A tyrosine, with its broad aromatic face and hydrogen-bonding hydroxyl, stands out in the mostly helical site on our target, a hemerythrin-like domain-containing protein from Comamonadaceae. We approach it with a 79-residue minibinder. Every structure and binding outcome here is a prediction, with no experimental measurement behind it.

Target sequence: MTSTSTTRNAANDAPRLGPDLLYLLQRLPRERWPAEAAHGTAGVWLNMHASLRHGQRQLEALAQQWQHKAVDWVGFRKQALPMLDAHLGHLHGHHRLEDQHYFPAMRRAEPRLDKGFNLRAADHERIDASVRDLQRLRTQLAHASPAEAAAWQCAHDMARALPVCGTLLAQHLGDEEDLVIPLLALSEAAPRAA

Starting binder: MTEEQRKSAKKLIKRLLRRLKRVMRKAKKKKKFSPSDKLIIRFLIQQIKFYMDQIGSDDDDTFEKIEKLLEKYEKIIDE

A model of the two together, with the target as the first chain:
Amino acid sequence: MTSTSTTRNAANDAPRLGPDLLYLLQRLPRERWPAEAAHGTAGVWLNMHASLRHGQRQLEALAQQWQHKAVDWVGFRKQALPMLDAHLGHLHGHHRLEDQHYFPAMRRAEPRLDKGFNLRAADHERIDASVRDLQRLRTQLAHASPAEAAAWQCAHDMARALPVCGTLLAQHLGDEEDLVIPLLALSEAAPRAA
Amino acid sequence: MTEEQRKSAKKLIKRLLRRLKRVMRKAKKKKKFSPSDKLIIRFLIQQIKFYMDQIGSDDDDTFEKIEKLLEKYEKIIDE
Repeated sequence: MTSTSTTRNAANDAPRLGPDLLYLLQRLPRERWPAEAAHGTAGVWLNMHASLRHGQRQLEALAQQWQHKAVDWVGFRKQALPMLDAHLGHLHGHHRLEDQHYFPAMRRAEPRLDKGFNLRAADHERIDASVRDLQRLRTQLAHASPAEAAAWQCAHDMARALPVCGTLLAQHLGDEEDLVIPLLALSEAAPRAA
Repeated sequence: MTEEQRKSAKKLIKRLLRRLKRVMRKAKKKKKFSPSDKLIIRFLIQQIKFYMDQIGSDDDDTFEKIEKLLEKYEKIIDE
């Protein structure tokens, strides 16, 4: 477990958004989310992100076990393949829905945040590159024999690549939450201007 | 999926469905669906579908009824 599963939920981390994108976050700062947002639709969004963070943490924990020789190659492969398939598919599917469906709707609801959603879509492209690299390594791992030196190099390469994906994901999810959580919470709580 | 996980997922689906119905009712009172309304409704629909898929299609007739309701709601907000 990490108390910083999103860096934006950790105490006193400054938002990474430019000043023109902070107005909704300023109305509903992160410290108020547990009391004011977590029980509504914004809470559902946070739970979805927690599921993505959990999958990433589990893979990084397995990578650590490999790097510290706490699991052998056969054990690493047996665990890594299904965990990668579930996590990478989950991550890719959610980002596709955001790019194709949720972000366009959010831009329509709050046009002033458009630049923020451009940045979040660009994050998805960087994460996609990391996902494609992990998928390539997953394929190599699936076909490898433990008698081969290349099989051990594949496990090492994968163990190094997983934290890179984790860093990109952690930054992205925190930045996205700073836009999305106040938007959802304030939209659901307040009546529309007549 | 363990029996506890299945029970927890079904409980969550019920909560999501209650929220979706409430959001739909409030939005219909306003006589039209704003972009924010549509966003929230579509997101809740997708979350319900996600947990239903995780539980599986072998559940009772309840999931079939929910799927028909979600399709109805999707059609309404696309008007």

That tyrosine is the target's Tyr102. In the starting model, the binder's second helix lies across it and the surrounding nonpolar surface, while the first helix reaches the target's Gly40, Val44 and Glu188. Each variant is made from, and compared with, the best binder so far, called the parent. Edits always refer to the binder.

## Variant 1: L16V/F43I

Does L16V/F43I cost us anything in binding?

Result: Yes, predicted binding drops, and the parent stays. In the first helix, Val16 touches the target's Val44 as Leu16 does. In the second, Phe43 spans the target's Thr41, Val44, Trp45, Met48 and Tyr102. Ile43 keeps only Trp45 and Tyr102, adding Met106 and Leu184 as the pose shifts. Losing the ring may matter, but the two edits cannot be separated.

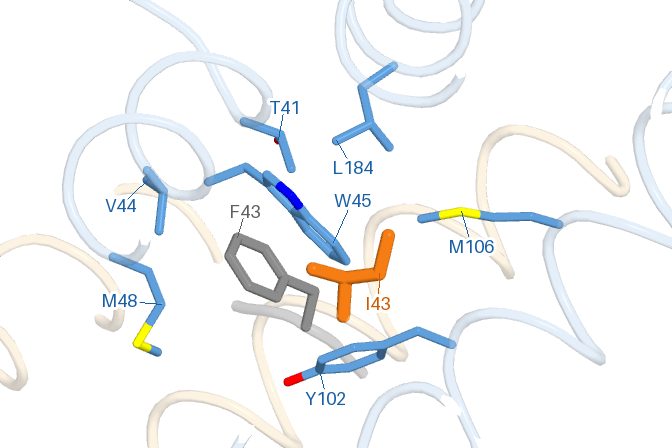
F43I beside the target's Val44, Trp45 and Tyr102, with the old side chain gray, the new one orange and target residues blue. The close-ups each come from a single predicted structure, whose polar contacts are dashed; the text goes by what most predictions agree on, which may be fewer bonds.

## Variant 2: R19P

Would ordering R19P give us a better binder?

Result: No, a far worse one by prediction, so we drop it. The parent's Arg19 forms a salt bridge with the target's Glu188, hydrogen-bonds to the His39 backbone and rests on Gly40. The variant has no reliable pose. Proline cannot supply those polar interactions and may also distort the first helix.

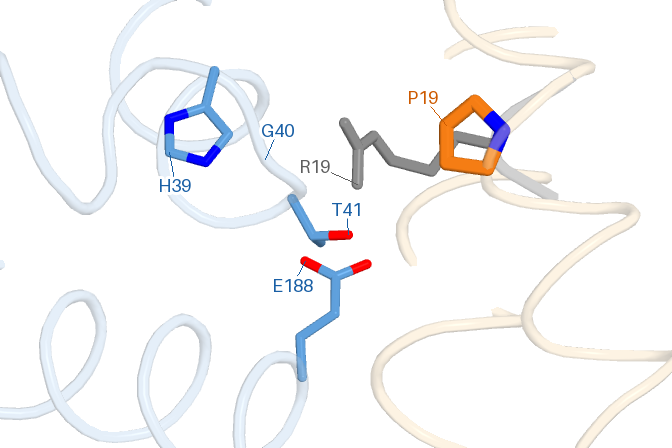
R19P laid onto the parent's pose, near the target's His39, Gly40 and Glu188.

## Variant 3: F43L

Does F43L reduce affinity for the target?

Result: Yes, predicted affinity falls, and we keep the parent. Leu43 holds on to the target's Trp45 and Tyr102 but loses Thr41, Val44 and Met48, and the binder shifts. Hydrophobicity alone seems insufficient here: a flat ring probably covers this patch better than a branched chain.

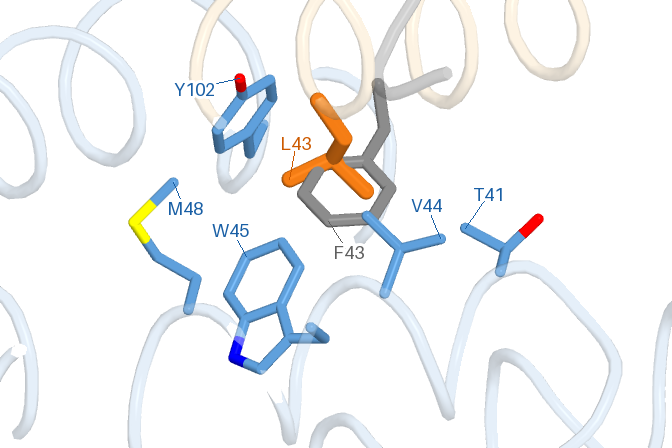
F43L among the target's Thr41, Val44, Trp45, Met48 and Tyr102.

## Variant 4: L39F/Q46H

Before L39F/Q46H goes on the order sheet, does it hurt binding?

Result: Yes, modelled binding suffers badly, and neither edit is kept. In the parent's second helix, Leu39 nestles against the target's Ala105, Met106 and Leu184, and Gln46 lies on Tyr102. No dependable pose emerges for the variant. Either new ring could crowd the interface.

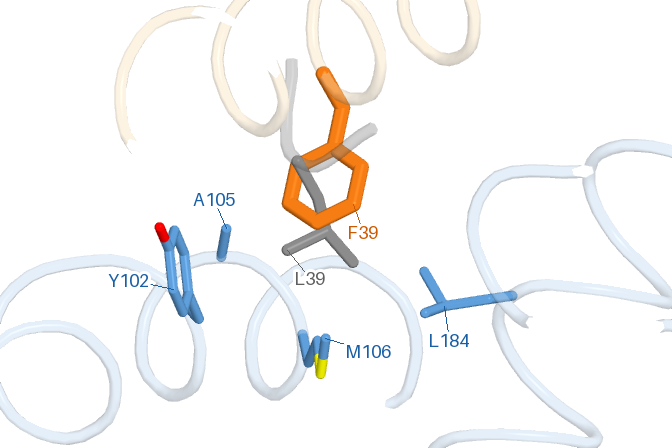
L39F near the target's Ala105, Met106 and Leu184.

## Variant 5: I40Y/Q46L

How does I40Y/Q46L alter recognition of the target?

Result: Predicted recognition worsens sharply, so the parent stands. Its Ile40 fits against the target's Thr41, Ser187 and Glu188, where tyrosine may be too bulky. Leu46 gives up glutamine's polar tip beside the target's Tyr102. With two edits and an uncertain pose, the cause stays open.

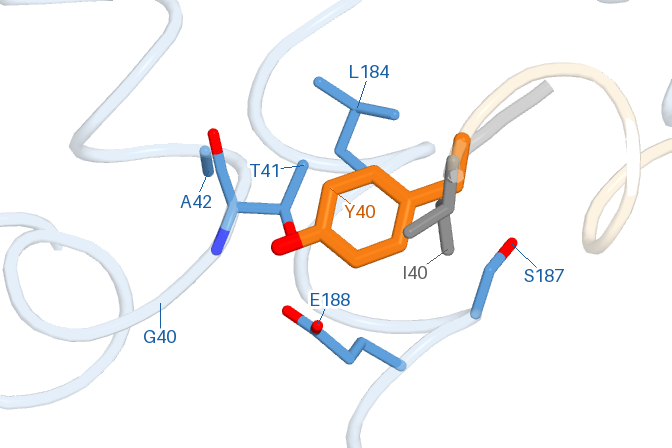
I40Y laid onto the parent's pose, near the target's Thr41, Ser187 and Glu188.

## Variant 6: I40V/F43L

Is there a binding cost to I40V/F43L?

Result: Yes, computed binding weakens, and we discard the pair. Both edits shrink side chains that meet the target's Thr41 in the parent, and the variant cannot be placed with confidence. F43L is unfavorable alone, so this says little about Val40.

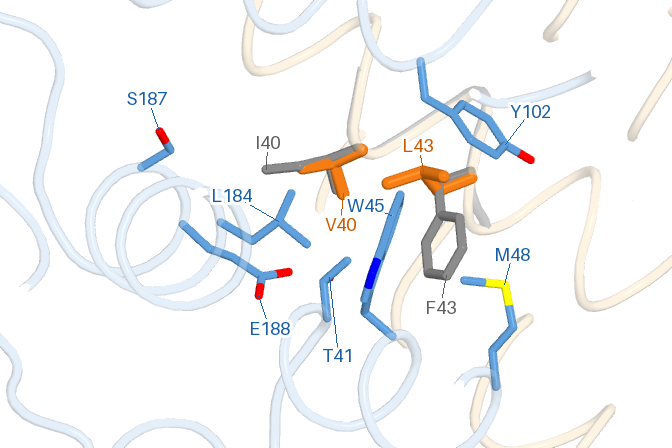
I40V/F43L laid onto the parent's pose, near the target's Thr41, Trp45, Tyr102 and Ser187.

## Variant 7: F43Y

Would F43Y buy us a better binder?

Result: No, the prediction is much worse, and Phe43 stays. One added hydroxyl leaves the variant without a trustworthy pose. The parent's ring sits against the target's Val44, Trp45 and Met48, where there may be neither room nor a partner for a polar tip.

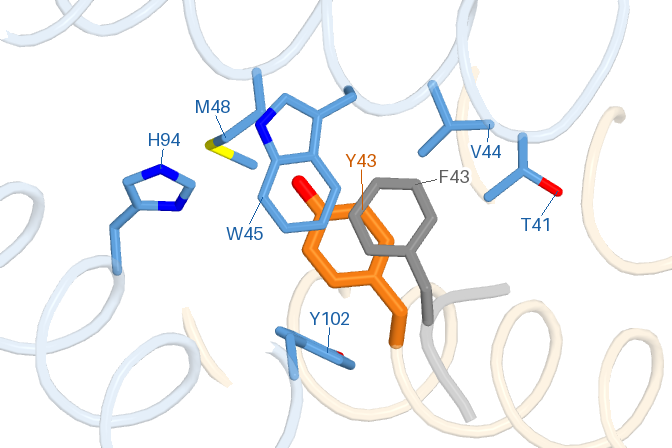
F43Y near the target's Trp45, Met48, His94 and Tyr102.

## Variant 8: F50Y

Does F50Y lower affinity?

Result: No, predicted affinity rises, and this becomes the parent. Farther along the second helix, Phe50 leans on the target's His90, whereas Tyr50 only grazes it. The contacts do not explain the gain, though a hydroxyl may be easier to accommodate at this end of the interface.

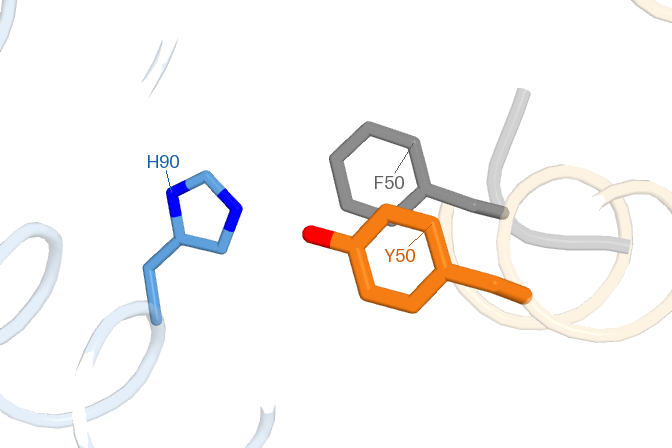
F50Y beside the target's His90.

## Variant 9: S36A

Before we order S36A, does it harm binding?

Result: No, it is essentially neutral in the model, and the parent stays. Near the start of the second helix, serine and alanine both just brush the target's Ala109 and Ser187, although the binder's Ile40 loses its contact with Ser187. The serine hydroxyl appears dispensable.

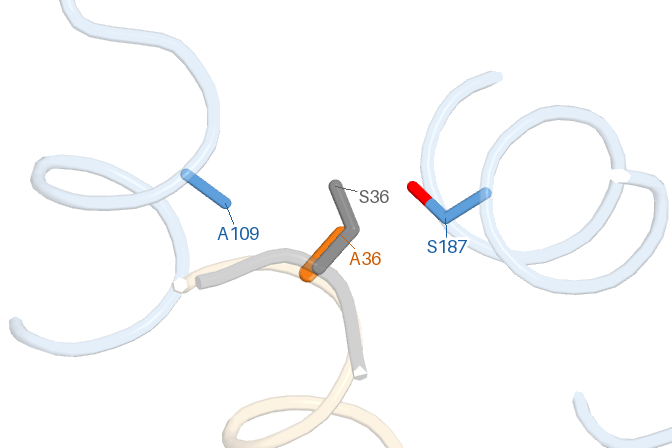
S36A near the target's Ala109 and Ser187.

## Variant 10: S36N

What does S36N do to recognition?

Result: Modelled recognition becomes far worse, so we reject it. Asn36 presses against the target's Ser187 and hydrogen-bonds to it, where Ser36 makes only light contact. These added contacts do not account for the loss. Since alanine is tolerated, the position may favor small side chains.

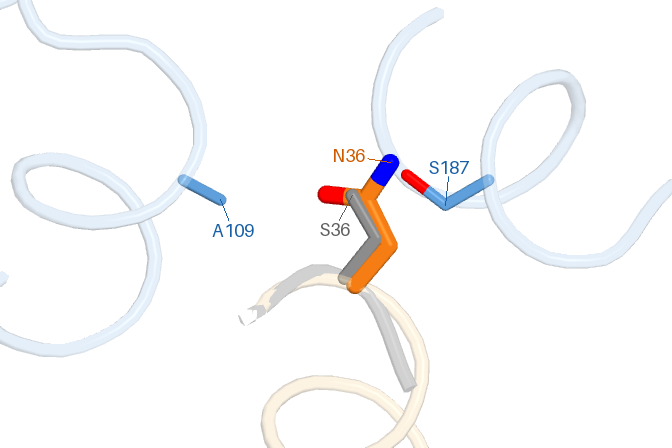
S36N beside the target's Ala109 and Ser187.

## Variant 11: L12M/I77V

Do we give up any binding with L12M/I77V?

Result: No, predicted binding improves, and both edits enter the parent. Position 12 is in the first helix and position 77 in the third, and neither touches the target consistently, before or after. An effect on the binder's own packing is possible, but the contacts offer no explanation.

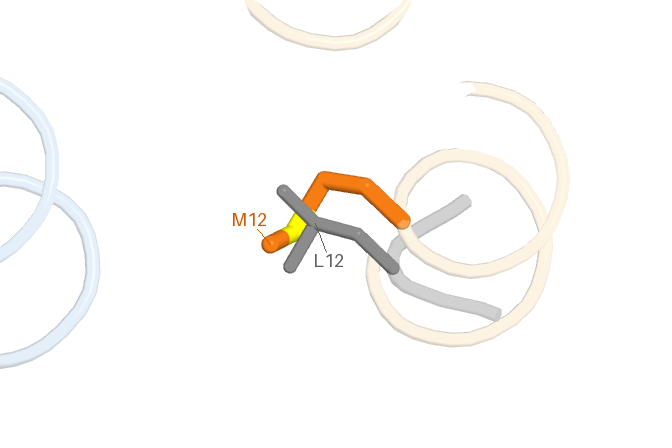
L12M, with no target residue close enough to draw.

## Variant 12: S36T/F43M

Would ordering S36T/F43M improve on the parent?

Result: No, we expect a worse binder, and keep neither edit. The pose changes, with Thr36 leaving the target's Ser187 to skim Thr41 and Glu188. Met43 retains phenylalanine's target partners except Thr41. A flexible chain may anchor less firmly than a ring, though the larger residue at 36 could also contribute.

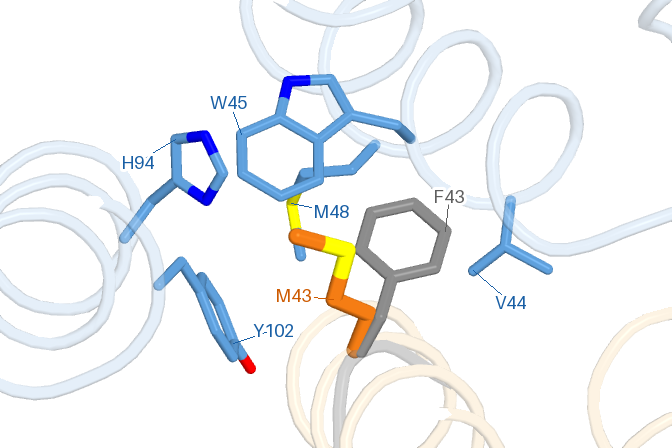
F43M, with the parent laid onto the new pose, near the target's Val44, Trp45, Met48 and Tyr102.

## Variant 13: I40V/F43A

Does I40V/F43A weaken affinity?

Result: Yes, computed affinity decreases, and the parent is retained. Val40 loses the target's Thr41 and Leu184, while Ala43 reaches only Thr41 and Tyr102. The pose shifts, and the binder's Gln47 loses a hydrogen bond to the target's Tyr102. Together the smaller side chains probably underfill the interface.

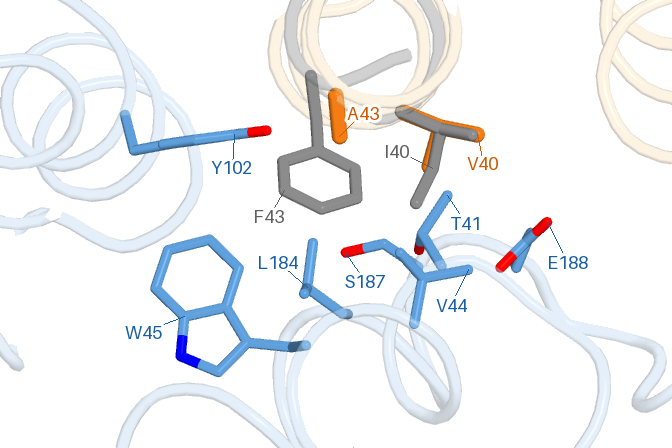
I40V/F43A near the target's Thr41, Trp45, Tyr102 and Leu184.

## Variant 14: R15W

Before R15W joins the order, does it hurt binding?

Result: No, it is predicted to help, and we carry it forward. Arg15, in the first helix, has no lasting target contact, but Trp15 lies on the target's Gly40 and Val44. Glycine leaves room for a broad ring, and this packing plausibly outweighs the losses, which include the binder's Leu16 packing on Val44 and Arg19 bonding to the target's His39.

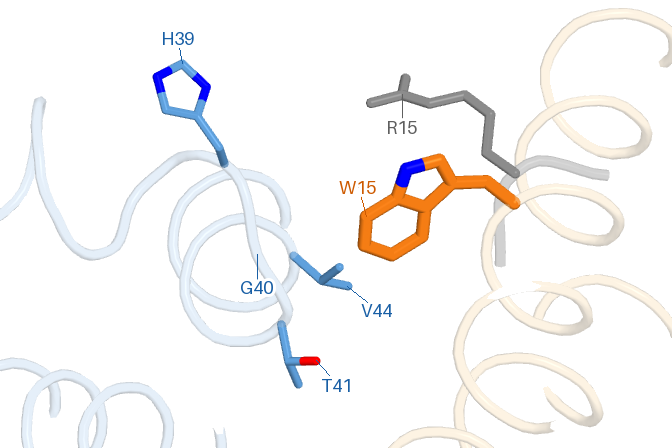
R15W beside the target's Gly40 and Val44.

## Variant 15: R19L

How does R19L change recognition?

Result: Predicted recognition deteriorates steeply, so Arg19 stays. Leucine cannot form arginine's salt bridge with the target's Glu188, and no convincing pose is found. Unlike proline, leucine suits a helix, so the lost charge pair is the likeliest explanation common to both.

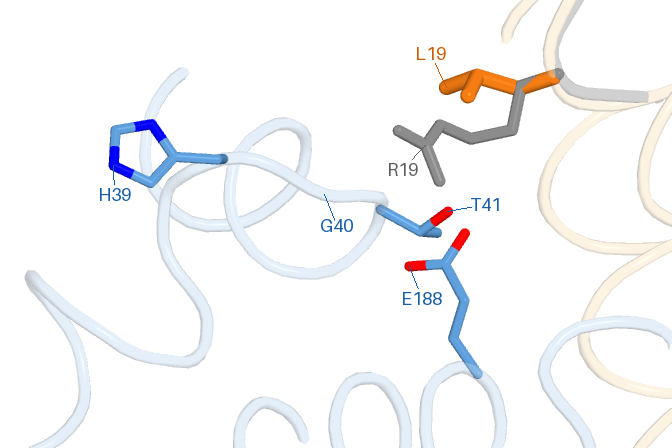
R19L laid onto the parent's pose, near the target's His39 and Glu188.

## Variant 16: L16S

Does L16S cost any binding?

Result: No, modelled binding holds, but without a gain we keep the parent. Its Leu16 makes only glancing contact with the target's Val44, and Ser16 has no consistent partner. With the binder's Trp15 covering Val44, leucine probably has little to add.

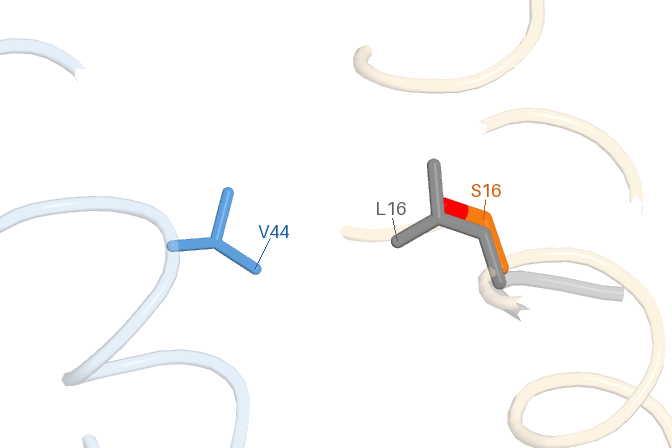
L16S near the target's Val44.

## Variant 17: S36G/Q47T

Would ordering S36G/Q47T give us a better binder?

Result: Yes, a better one by prediction, and both edits are kept. Gly36 eases the contact with the target's Ser187. Thr47 gives up glutamine's packing on the target's Val44 but preserves the hydrogen bond to Tyr102, and the binder's Phe43 gains the target's Leu184. Smaller side chains may let the second helix settle better, though neither edit can be credited alone.

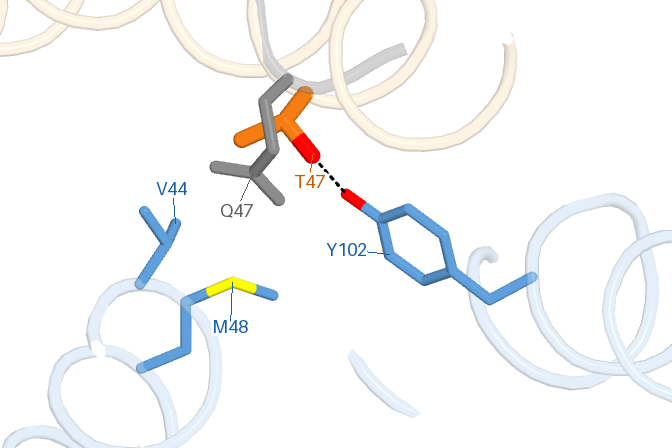
Q47T near the target's Val44, Met48 and Tyr102.

## The resulting design

The best design is variant 17, carrying L12M/R15W/S36G/Q47T/F50Y/I77V. It is predicted to bind far better than the start, with a confidently modelled interface.

Final binder: MTEEQRKSAKKMIKWLLRRLKRVMRKAKKKKKFSPGDKLIIRFLIQTIKYYMDQIGSDDDDTFEKIEKLLEKYEKIVDE

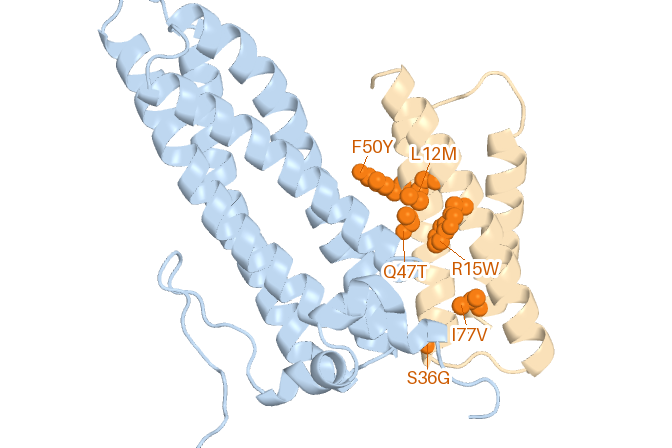
The final complex, with the target pale blue, the binder pale orange and side chains that differ from the start as orange spheres.

## What this target wants

The predictions favor two anchors on the binder: Phe43 against the target's Val44, Trp45 and Tyr102, and Arg19 paired with the target's Glu188. Every variant replacing either fares worse. Trp15 adds a useful aromatic cover over the target's Gly40 and Val44, and with it present, position 16 tolerates serine.

Along the binder's second helix, the favored design has aliphatic Leu39 and Ile40 around the target's Leu184, and polar Gln46 and Thr47 hydrogen-bonding to the target's His101 and Tyr102, respectively. These four positions are only varied in paired edits, so their preferences are less certain. Tyrosine is favored over phenylalanine at 50, finally resting on the target's Leu97, and position 36 does best small.

On the binder, the predictions argue against losing the charge at 19, swapping the ring or adding a hydroxyl at 43, asparagine at 36 and, more tentatively, aromatic bulk at 39 or 40.